Student: What is the target, and where does the binder sit?

Tutor: It is a TPR-repeat protein from the Parcubacteria group, possibly just one domain of it. The binder, a nanobody, sits against helices and adjoining loops toward its C-terminal end. All structures and binding outcomes here are computed predictions, with nothing measured in an assay.

Student: The target sequence is: MEHESTKEAIALNDKGNALYQLGNYQEAIKAYNEALKIDPKSVIVLNNKGNALRRMCCYMEMLEVCVEVINIDENNETARRNMAIAMPHLT

The starting nanobody, numbered sequentially along its chain, is: EVQLVESGGGLVQAGGSLRLSCVASGIELDNRIHAWYRQPPGNERDWVATIGRTTPELADSVKGRFTVSRDNAKNTLYLQMNSLEPEDTATYYCWDFDYKIWGQGTLVTVSS

Predicted starting complex, target first:
Amino acid sequence: MEHESTKEAIALNDKGNALYQLGNYQEAIKAYNEALKIDPKSVIVLNNKGNALRRMCCYMEMLEVCVEVINIDENNETARRNMAIAMPHLT
Amino acid sequence: EVQLVESGGGLVQAGGSLRLSCVASGIELDNRIHAWYRQPPGNERDWVATIGRTTPELADSVKGRFTVSRDNAKNTLYLQMNSLEPEDTATYYCWDFDYKIWGQGTLVTVSS
């Protein structure tokens, strides 16, 4: 059961990554959100969603994703760096 | 009512130091995310520092000169500013992530 849910979340994350590489960032985020419904604490998927939000210049939403990662993994270097990227754009 | 109130600004000579305070009311700081920004005269608001659950982050322009800290017993954020330069002249604001609110600001003027 855990293996089946893990496989499904990975597949949805892979779909998101493929859409991201095509530049379809809104659709990538939808796929990542579906993956997160299955695995809400996936740091990998959350960080991928954050990258898509950055590409769309959605910095407040990007920061919210970074905070979610930090709440799961306080020492996550990717999220800390992404927060530092987002903060200068908030006004 | 949730409020952030900055204080400690003033006129200081280049090379000097100031400590700014941001007192929160209506919320508890705990380990929640807060930031310092500054707005130089005639310019856009710039990020200065972030404090929260992780090690504080500072903008490259202030690293080694500024530090940020928090005293939860006093519900107060601090920005310690050392080795001040005229380019540090700005109105300094604190910011709360959860409520998306700003303080009213405190003016720092650094003279040559």
């Amino acid at each position: 059961m855990e293996h089946e849910s893990t496989k499904e979340a990975i597949a949805l994350n892979d779909k998101g990554n493929a859409l991201y590489q095509l530049g379809n960032y809104q659709e990538a985020i939808k796929a990542y959100n579906e993956a997160l419904k299955i695995d809400p604490k996936s740091v990998i998927v959350l960080n991928n969603k954050g990258n898509a939000l950055r590409r769309m210049c959605c910095y407040m939403e990007m920061l919210e994703v970074c905070v979610e990662v930090i709440n799961i993994d306080e020492n996550n270097e990717t999220a800390r760096r992404n927060m530092a990227i987002a903060m200068p754009h908030l006004t | 009512e949730v409020q952030l109130v900055e204080s400690g600004g003033g006129l200081v000579q280049a090379g000097g130091s100031l400590r700014l305070s941001c007192v929160a009311s209506g919320i508890e700081l705990d380990n929640r995310i807060h930031a310092w920004y500054r707005q130089p005269p005639g310019n856009e608001r710039d990020w200065v520092a972030t404090i929260g659950r992780t090690t504080p982050e500072l903008a490259d322009s202030v690293k080694g000169r500024f530090t940020v800290s928090r005293d939860n017993a006093k519900n107060t954020l601090y920005l310690q500013m050392n080795s001040l330069e005229p380019e540090d002249t700005a109105t300094y604001y604190c910011w709360d992530f959860d409520y998306k609110i700003w303080g009213q600001g405190t003016l720092v003027t650094v003279s040559s």

In the first trial, how would binding shift with Gly52Val in CDR2, plus Phe97Met and Lys100Gln in CDR3? Gly52 has no lasting contact, Phe97 lies against the target's Leu63, Glu64 and Val67, and Lys100 touches its Met60 and forms a salt bridge with Glu64.

Tutor: It is predicted to strengthen, so all three edits carry forward. Val52 meets target Val67, Ile70 and Met83, Met97 adds Met60 to the old contacts, and Gln100 keeps only Met60. Covering more hydrophobic surface may outweigh the lost salt bridge, though no single edit can take the credit.

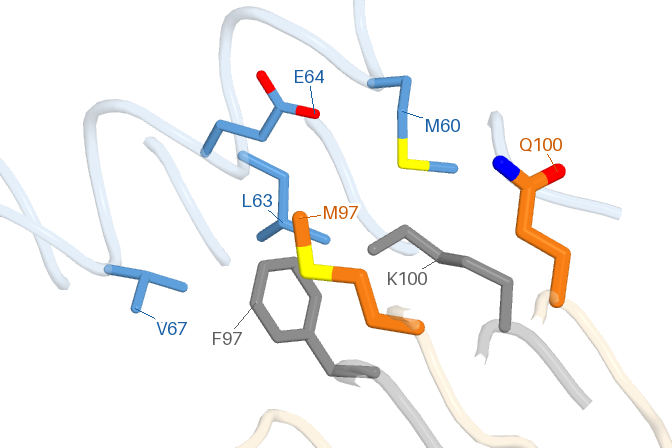
Phe97Met and Lys100Gln beside Met60, Leu63, Glu64 and Val67, with old side chains gray, new ones orange and target residues blue. The close-ups each come from a single predicted structure, whose polar contacts are dashed; the description keeps to bonds found in a majority of the models.

Student: Do Val52Arg and Arg53Leu loosen the hold? In the best design so far, Val52 covers that hydrophobic patch, and Arg53 rests on target Asn71, hydrogen bonding to its backbone.

Tutor: Yes, the predicted hold is reduced. Arg52 hydrogen bonds to Asn71 but leaves the patch, while Leu53 only grazes target Glu74. Moving the arginine over probably sacrifices useful packing.

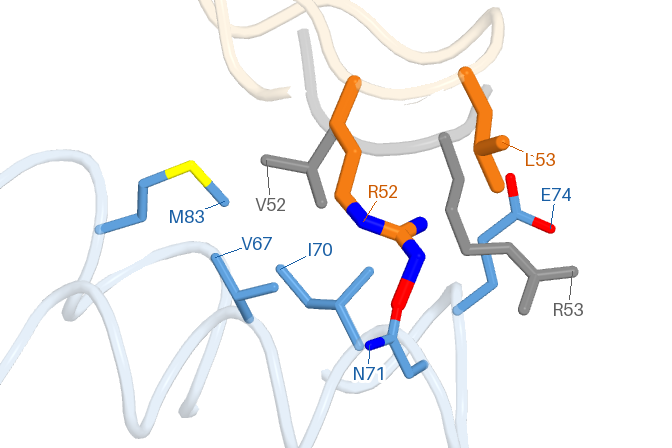
Val52Arg and Arg53Leu near target Val67, Ile70, Asn71, Glu74 and Met83.

Student: Is binding worse or better with Arg53Tyr, Thr54Ile and Thr55Phe? Arg53 holds target Asn71, both threonines hydrogen bond to target Glu74, and Thr55 also touches Arg80.

Tutor: Much worse, by the prediction. Tyr53 lies against target Ile70 and Glu74, Phe55 meets Asn75 and Arg80, and Ile54 finds no stable partner. Replacing the loop's hydrogen bonds with bulky groups seems to suit this polar edge poorly.

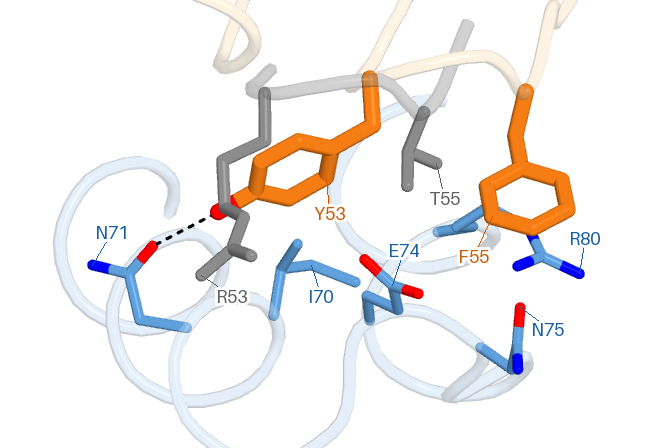
Thr55Phe and Arg53Tyr near target Ile70, Asn71, Glu74, Asn75 and Arg80.

Student: Should Arg53Ser with Thr55Leu be avoided? Again, Arg53 bonds to target Asn71, and Thr55 contacts Glu74 and Arg80.

Tutor: Yes, predicted binding drops. Leu55 reaches target Ile70 and Arg80, but Ser53 makes no lasting contact, and the binder's Thr54 loses its backbone bond to Glu74. Serine may be too short to replace arginine, so leucine need not be at fault.

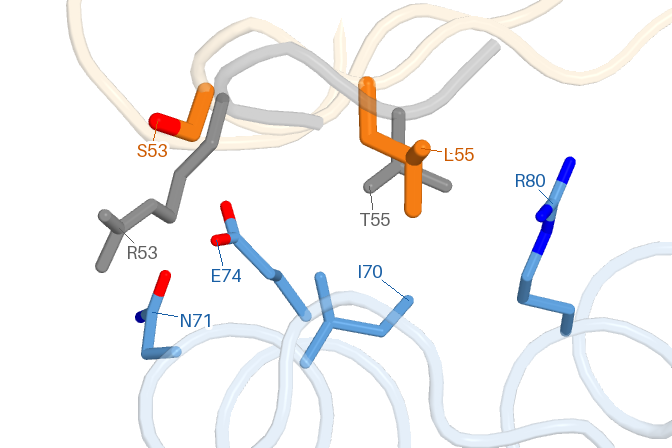
Thr55Leu and Arg53Ser near target Ile70, Asn71, Glu74 and Arg80.

Student: How would binding shift with Thr55His, Met97Val and Gln100Val? Thr55 contacts target Glu74 and Arg80, Met97 spans Met60, Leu63, Glu64 and Val67, and Gln100 touches Met60.

Tutor: It would likely weaken. His55 hydrogen bonds to Glu74, but the binder's Thr54 stops doing so. Val97 keeps only Met60, and Val100 loses steady contact. The valines probably lack the reach to cover this helix.

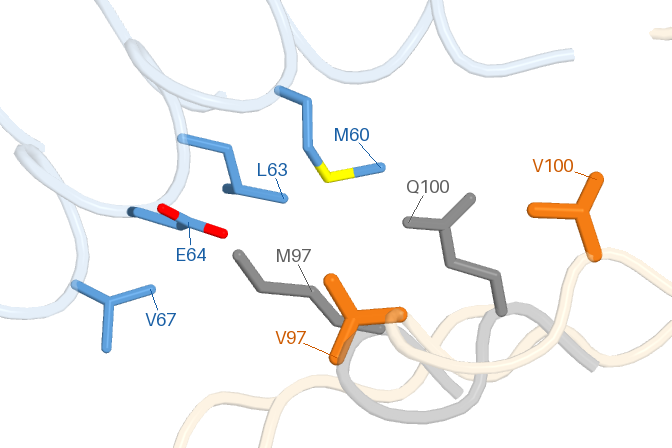
Met97Val and Gln100Val beside target Met60, Leu63, Glu64 and Val67.

Student: Do Thr50Ile and Thr55Met in CDR2 reduce the hold? Thr50 rests on target Met83 and Met87, while Thr55 bonds to the Glu74 backbone and touches Arg80.

Tutor: No, the modelled hold becomes firmer, and both edits join the best design so far. Ile50 offers the same methionines a wholly nonpolar side chain, and Met55 lies across target Ile70, Glu74 and Arg80. Better hydrophobic packing plausibly makes up for lost hydrogen bonds to Glu74.

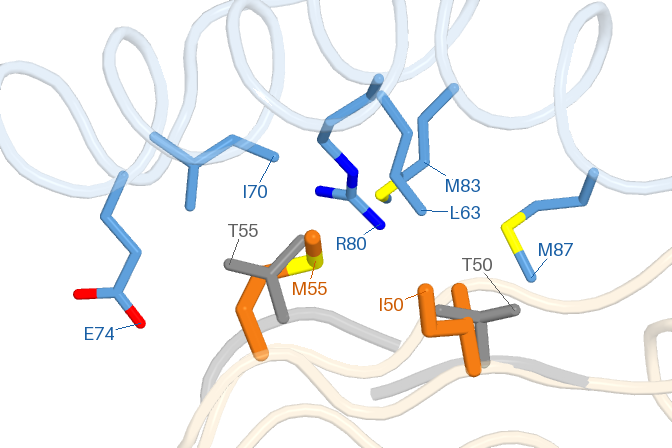
Thr55Met and Thr50Ile near target Leu63, Ile70, Glu74, Arg80, Met83 and Met87.

Student: With Met55 lying across those target residues, is Met55Gln worse or better?

Tutor: Worse, most likely. Gln55 hydrogen bonds to target Glu74 and Arg80 but leaves Ile70, and the binder's Trp95 loses target Met87. The two side chains are similar in length, which suggests that nonpolar packing is worth more here than exposed hydrogen bonds, which compete with water.

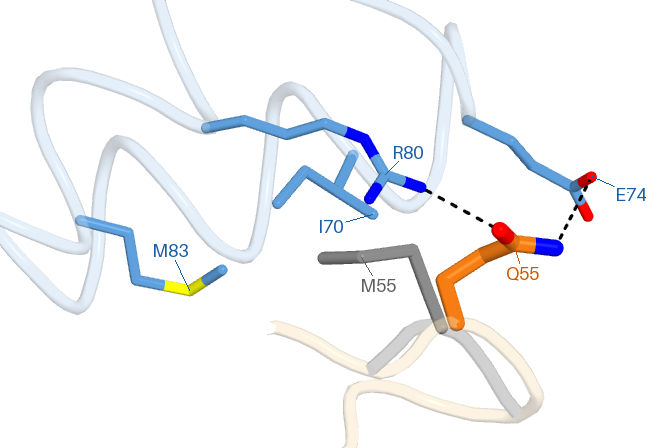
Met55Gln near target Ile70, Glu74, Arg80 and Met83.

Student: Should Met97Phe with Gln100Arg be avoided? Met97 spans target Met60, Leu63, Glu64 and Val67, while Gln100 now just brushes Met60.

Tutor: Not necessarily; the prediction is about neutral, and the best design so far stands. Phe97 keeps only Leu63 and Glu64, while Arg100 rests on Met60 and forms a salt bridge with Glu64. The gain and loss may cancel.

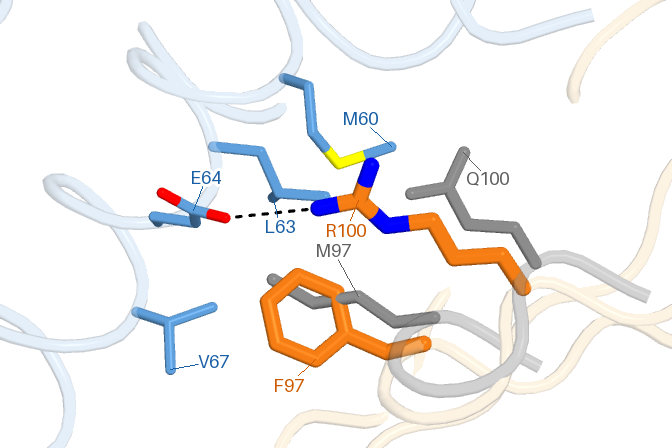
Met97Phe and Gln100Arg beside target Met60, Leu63, Glu64 and Val67.

Student: How would binding shift with Pro56Ile in CDR2, where the proline's backbone hydrogen bonds to target Arg80?

Tutor: It would probably not shift much, and the edit is not kept. Ile56 makes the same backbone bond, so the side chain seems to contribute little.

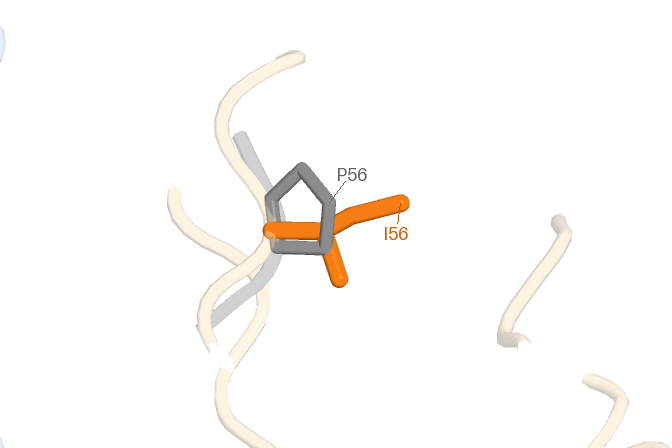
Pro56Ile, with no target residue close enough to be drawn.

Student: Does Ile33Trp in CDR1 reduce the hold? Ile33 sits against target Val67.

Tutor: Yes, the predicted hold falls sharply. Trp33 touches target Leu63 as well as Val67, but the binder's Trp95 loses Leu63 and Met87, and its Met97 loses Val67. The large ring probably crowds its neighbors off the target.

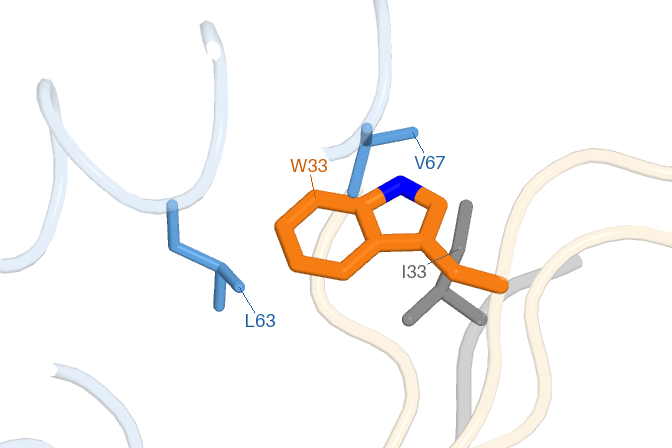
Ile33Trp beside target Leu63 and Val67.

Student: Is binding worse or better with Pro56Asn, at the residue whose backbone bonds to target Arg80?

Tutor: Most likely neither, so proline stays. Asn56 only skims Arg80, which suggests that even the backbone bond matters little.

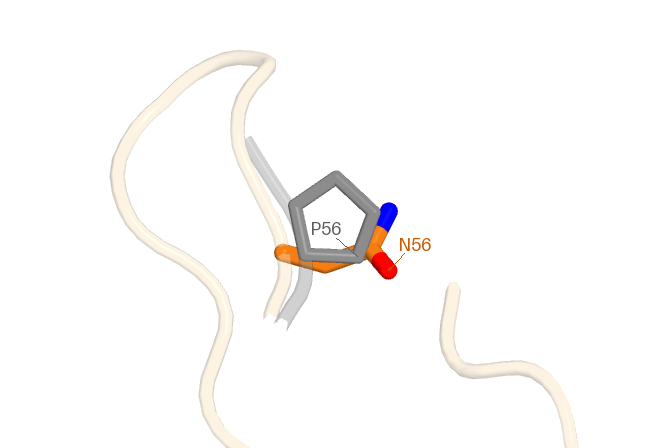
Pro56Asn, with no target residue near enough to be drawn.

Student: Should Ile50Gln, Val52Leu and Met97Lys together be avoided? Ile50 touches target Met83 and Met87, Val52 touches Val67 and Met83, and Met97 spans Met60, Leu63, Glu64 and Val67.

Tutor: Yes, predicted binding drops steeply. Gln50 loses Met83, and Leu52 trades Val67 for Ile70. Lys97 forms a salt bridge with Glu64 but gives up Met60 and Val67. Polar groups on this hydrophobic face are a likely cause, though the edits cannot be separated.

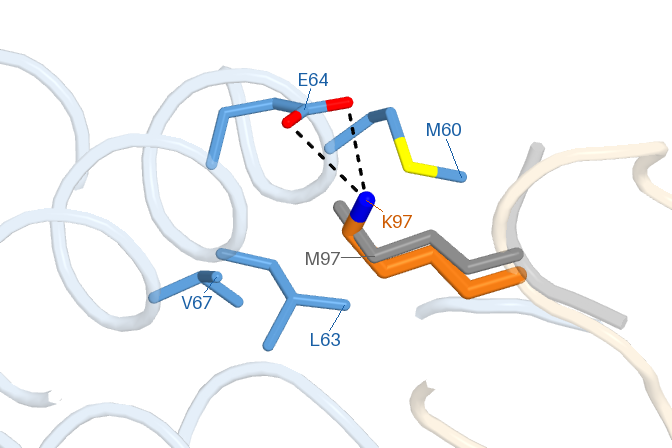
Met97Lys beside target Met60, Leu63, Glu64 and Val67.

Student: How would binding shift with Ile33Val, Ile50Thr and Met97Phe? Ile33 touches target Val67, Ile50 touches Met83 and Met87, and Met97 has that same span from Met60 to Val67.

Tutor: It would likely weaken. Val33 keeps Val67, but Phe97 loses it, Thr50 loses Met83, and the binder's Met55 leaves target Ile70. Thinner hydrophobic coverage may be the reason.

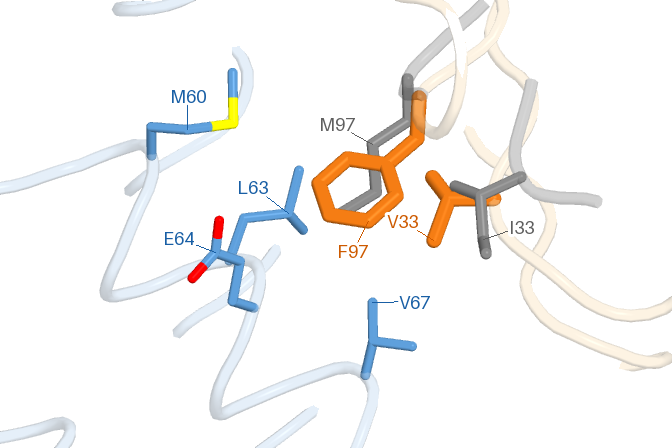
Met97Phe and Ile33Val near target Met60, Leu63, Glu64 and Val67.

Student: Does Ile33Val alone, at that contact with target Val67, reduce the hold?

Tutor: No, the predicted hold becomes firmer, giving a new best design so far. Val33 still touches Val67, so the contacts do not explain the gain, though a preference for less bulk would fit the tryptophan result. It also points to Ile50Thr, Met97Phe or both as the trouble in the previous trial.

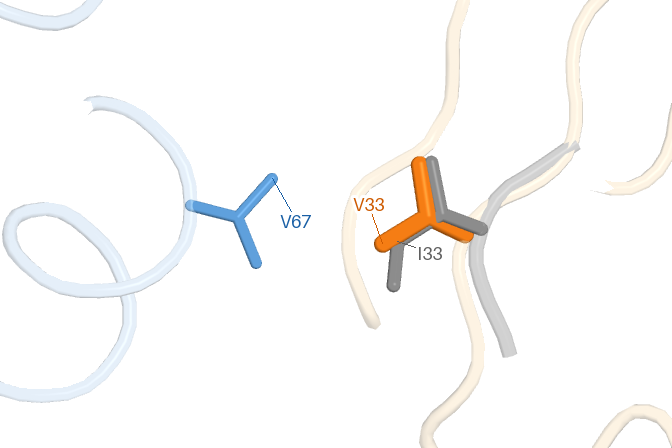
Ile33Val beside target Val67.

Student: Is binding worse or better with Ile50Val, Glu57Ile and Trp95Thr? Ile50 touches target Met83 and Met87. Glu57, in CDR2, forms a salt bridge with Arg80 and touches Met83. Trp95, in CDR3, covers Met60, Leu63 and Met87.

Tutor: Worse, most likely. Val50 keeps both methionines, and Ile57 touches Arg80 and Met83 without the salt bridge. Thr95 has no lasting contact, and the binder's Met97 leaves target Met60, Glu64 and Val67 for Met87 and Leu90. Losing the ring may unsettle CDR3, though the lost charge could matter too.

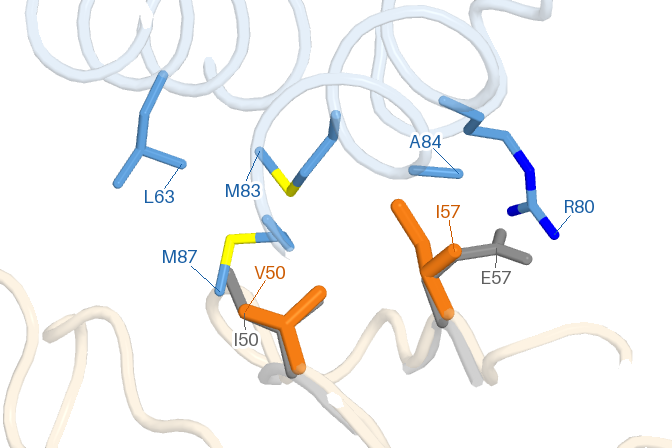
Glu57Ile and Ile50Val near target Leu63, Arg80, Met83, Ala84 and Met87.

Student: Should Val33Ile, Ile50Thr and Arg53Met together be avoided? Val33 touches target Val67, Ile50 touches Met83 and Met87, and Arg53 hydrogen bonds to Asn71.

Tutor: Yes, predicted binding drops a long way. Ile33 adds target Leu63, Thr50 keeps both methionines, and Met53 rests on Ile70 and Asn71 without the hydrogen bond. The binder's Val52 also loses Val67. Undoing earlier changes at 33 and 50 while removing that bond probably compounds the damage.

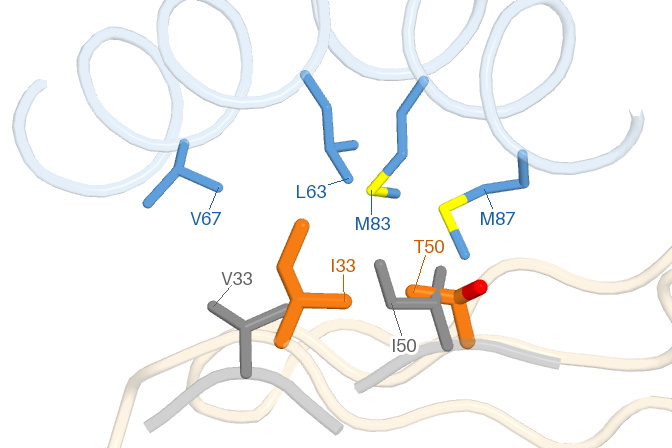
Ile50Thr and Val33Ile near target Leu63, Val67, Met83 and Met87.

Student: Which design is best overall?

Tutor: The one carrying Ile33Val, Thr50Ile, Gly52Val, Thr55Met, Phe97Met and Lys100Gln. It is predicted to bind far better than the start, with a confidently modelled interface.

Its sequence is: EVQLVESGGGLVQAGGSLRLSCVASGIELDNRVHAWYRQPPGNERDWVAIIVRTMPELADSVKGRFTVSRDNAKNTLYLQMNSLEPEDTATYYCWDMDYQIWGQGTLVTVSS

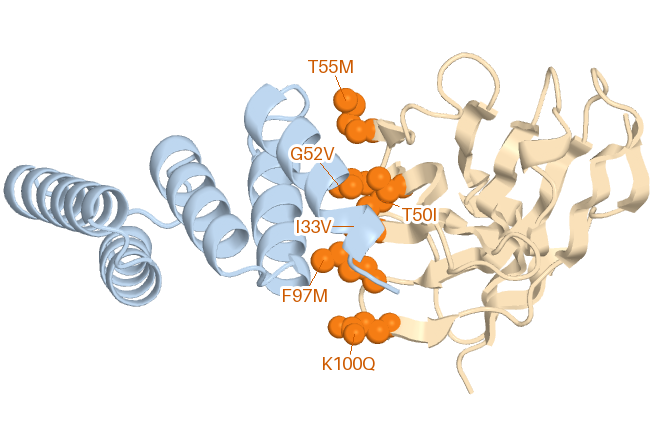
The whole final complex, with the target pale blue, the binder pale orange and side chains that differ from the start as orange spheres.

Student: What does this target want from a binder?

Tutor: The predictions favor well-fitted nonpolar side chains over the target's Met60, Leu63, Val67, Ile70, Met83 and Met87. On the binder, that means small valines at 33 and 52, isoleucine at 50, flexible methionines at 55 and 97, and the broad ring of Trp95. Framework residues Tyr37 and Trp47, never varied, also cover target Met87, with Tyr37 hydrogen bonding to its backbone.

At the edge, the predictions favor keeping the binder's Arg53 for target Asn71 and its Glu57 for target Arg80, although neither is tested alone. Binder position 56 appears tolerant, and a salt bridge from position 100 to target Glu64 seems optional. They argue against bulk at 33 and glutamine at 55 and, less certainly, against polar groups at 50, 52 and 97 or short side chains at 95 and 97. A new hydrogen bond or salt bridge is not predicted to help when it comes at the cost of the central hydrophobic packing.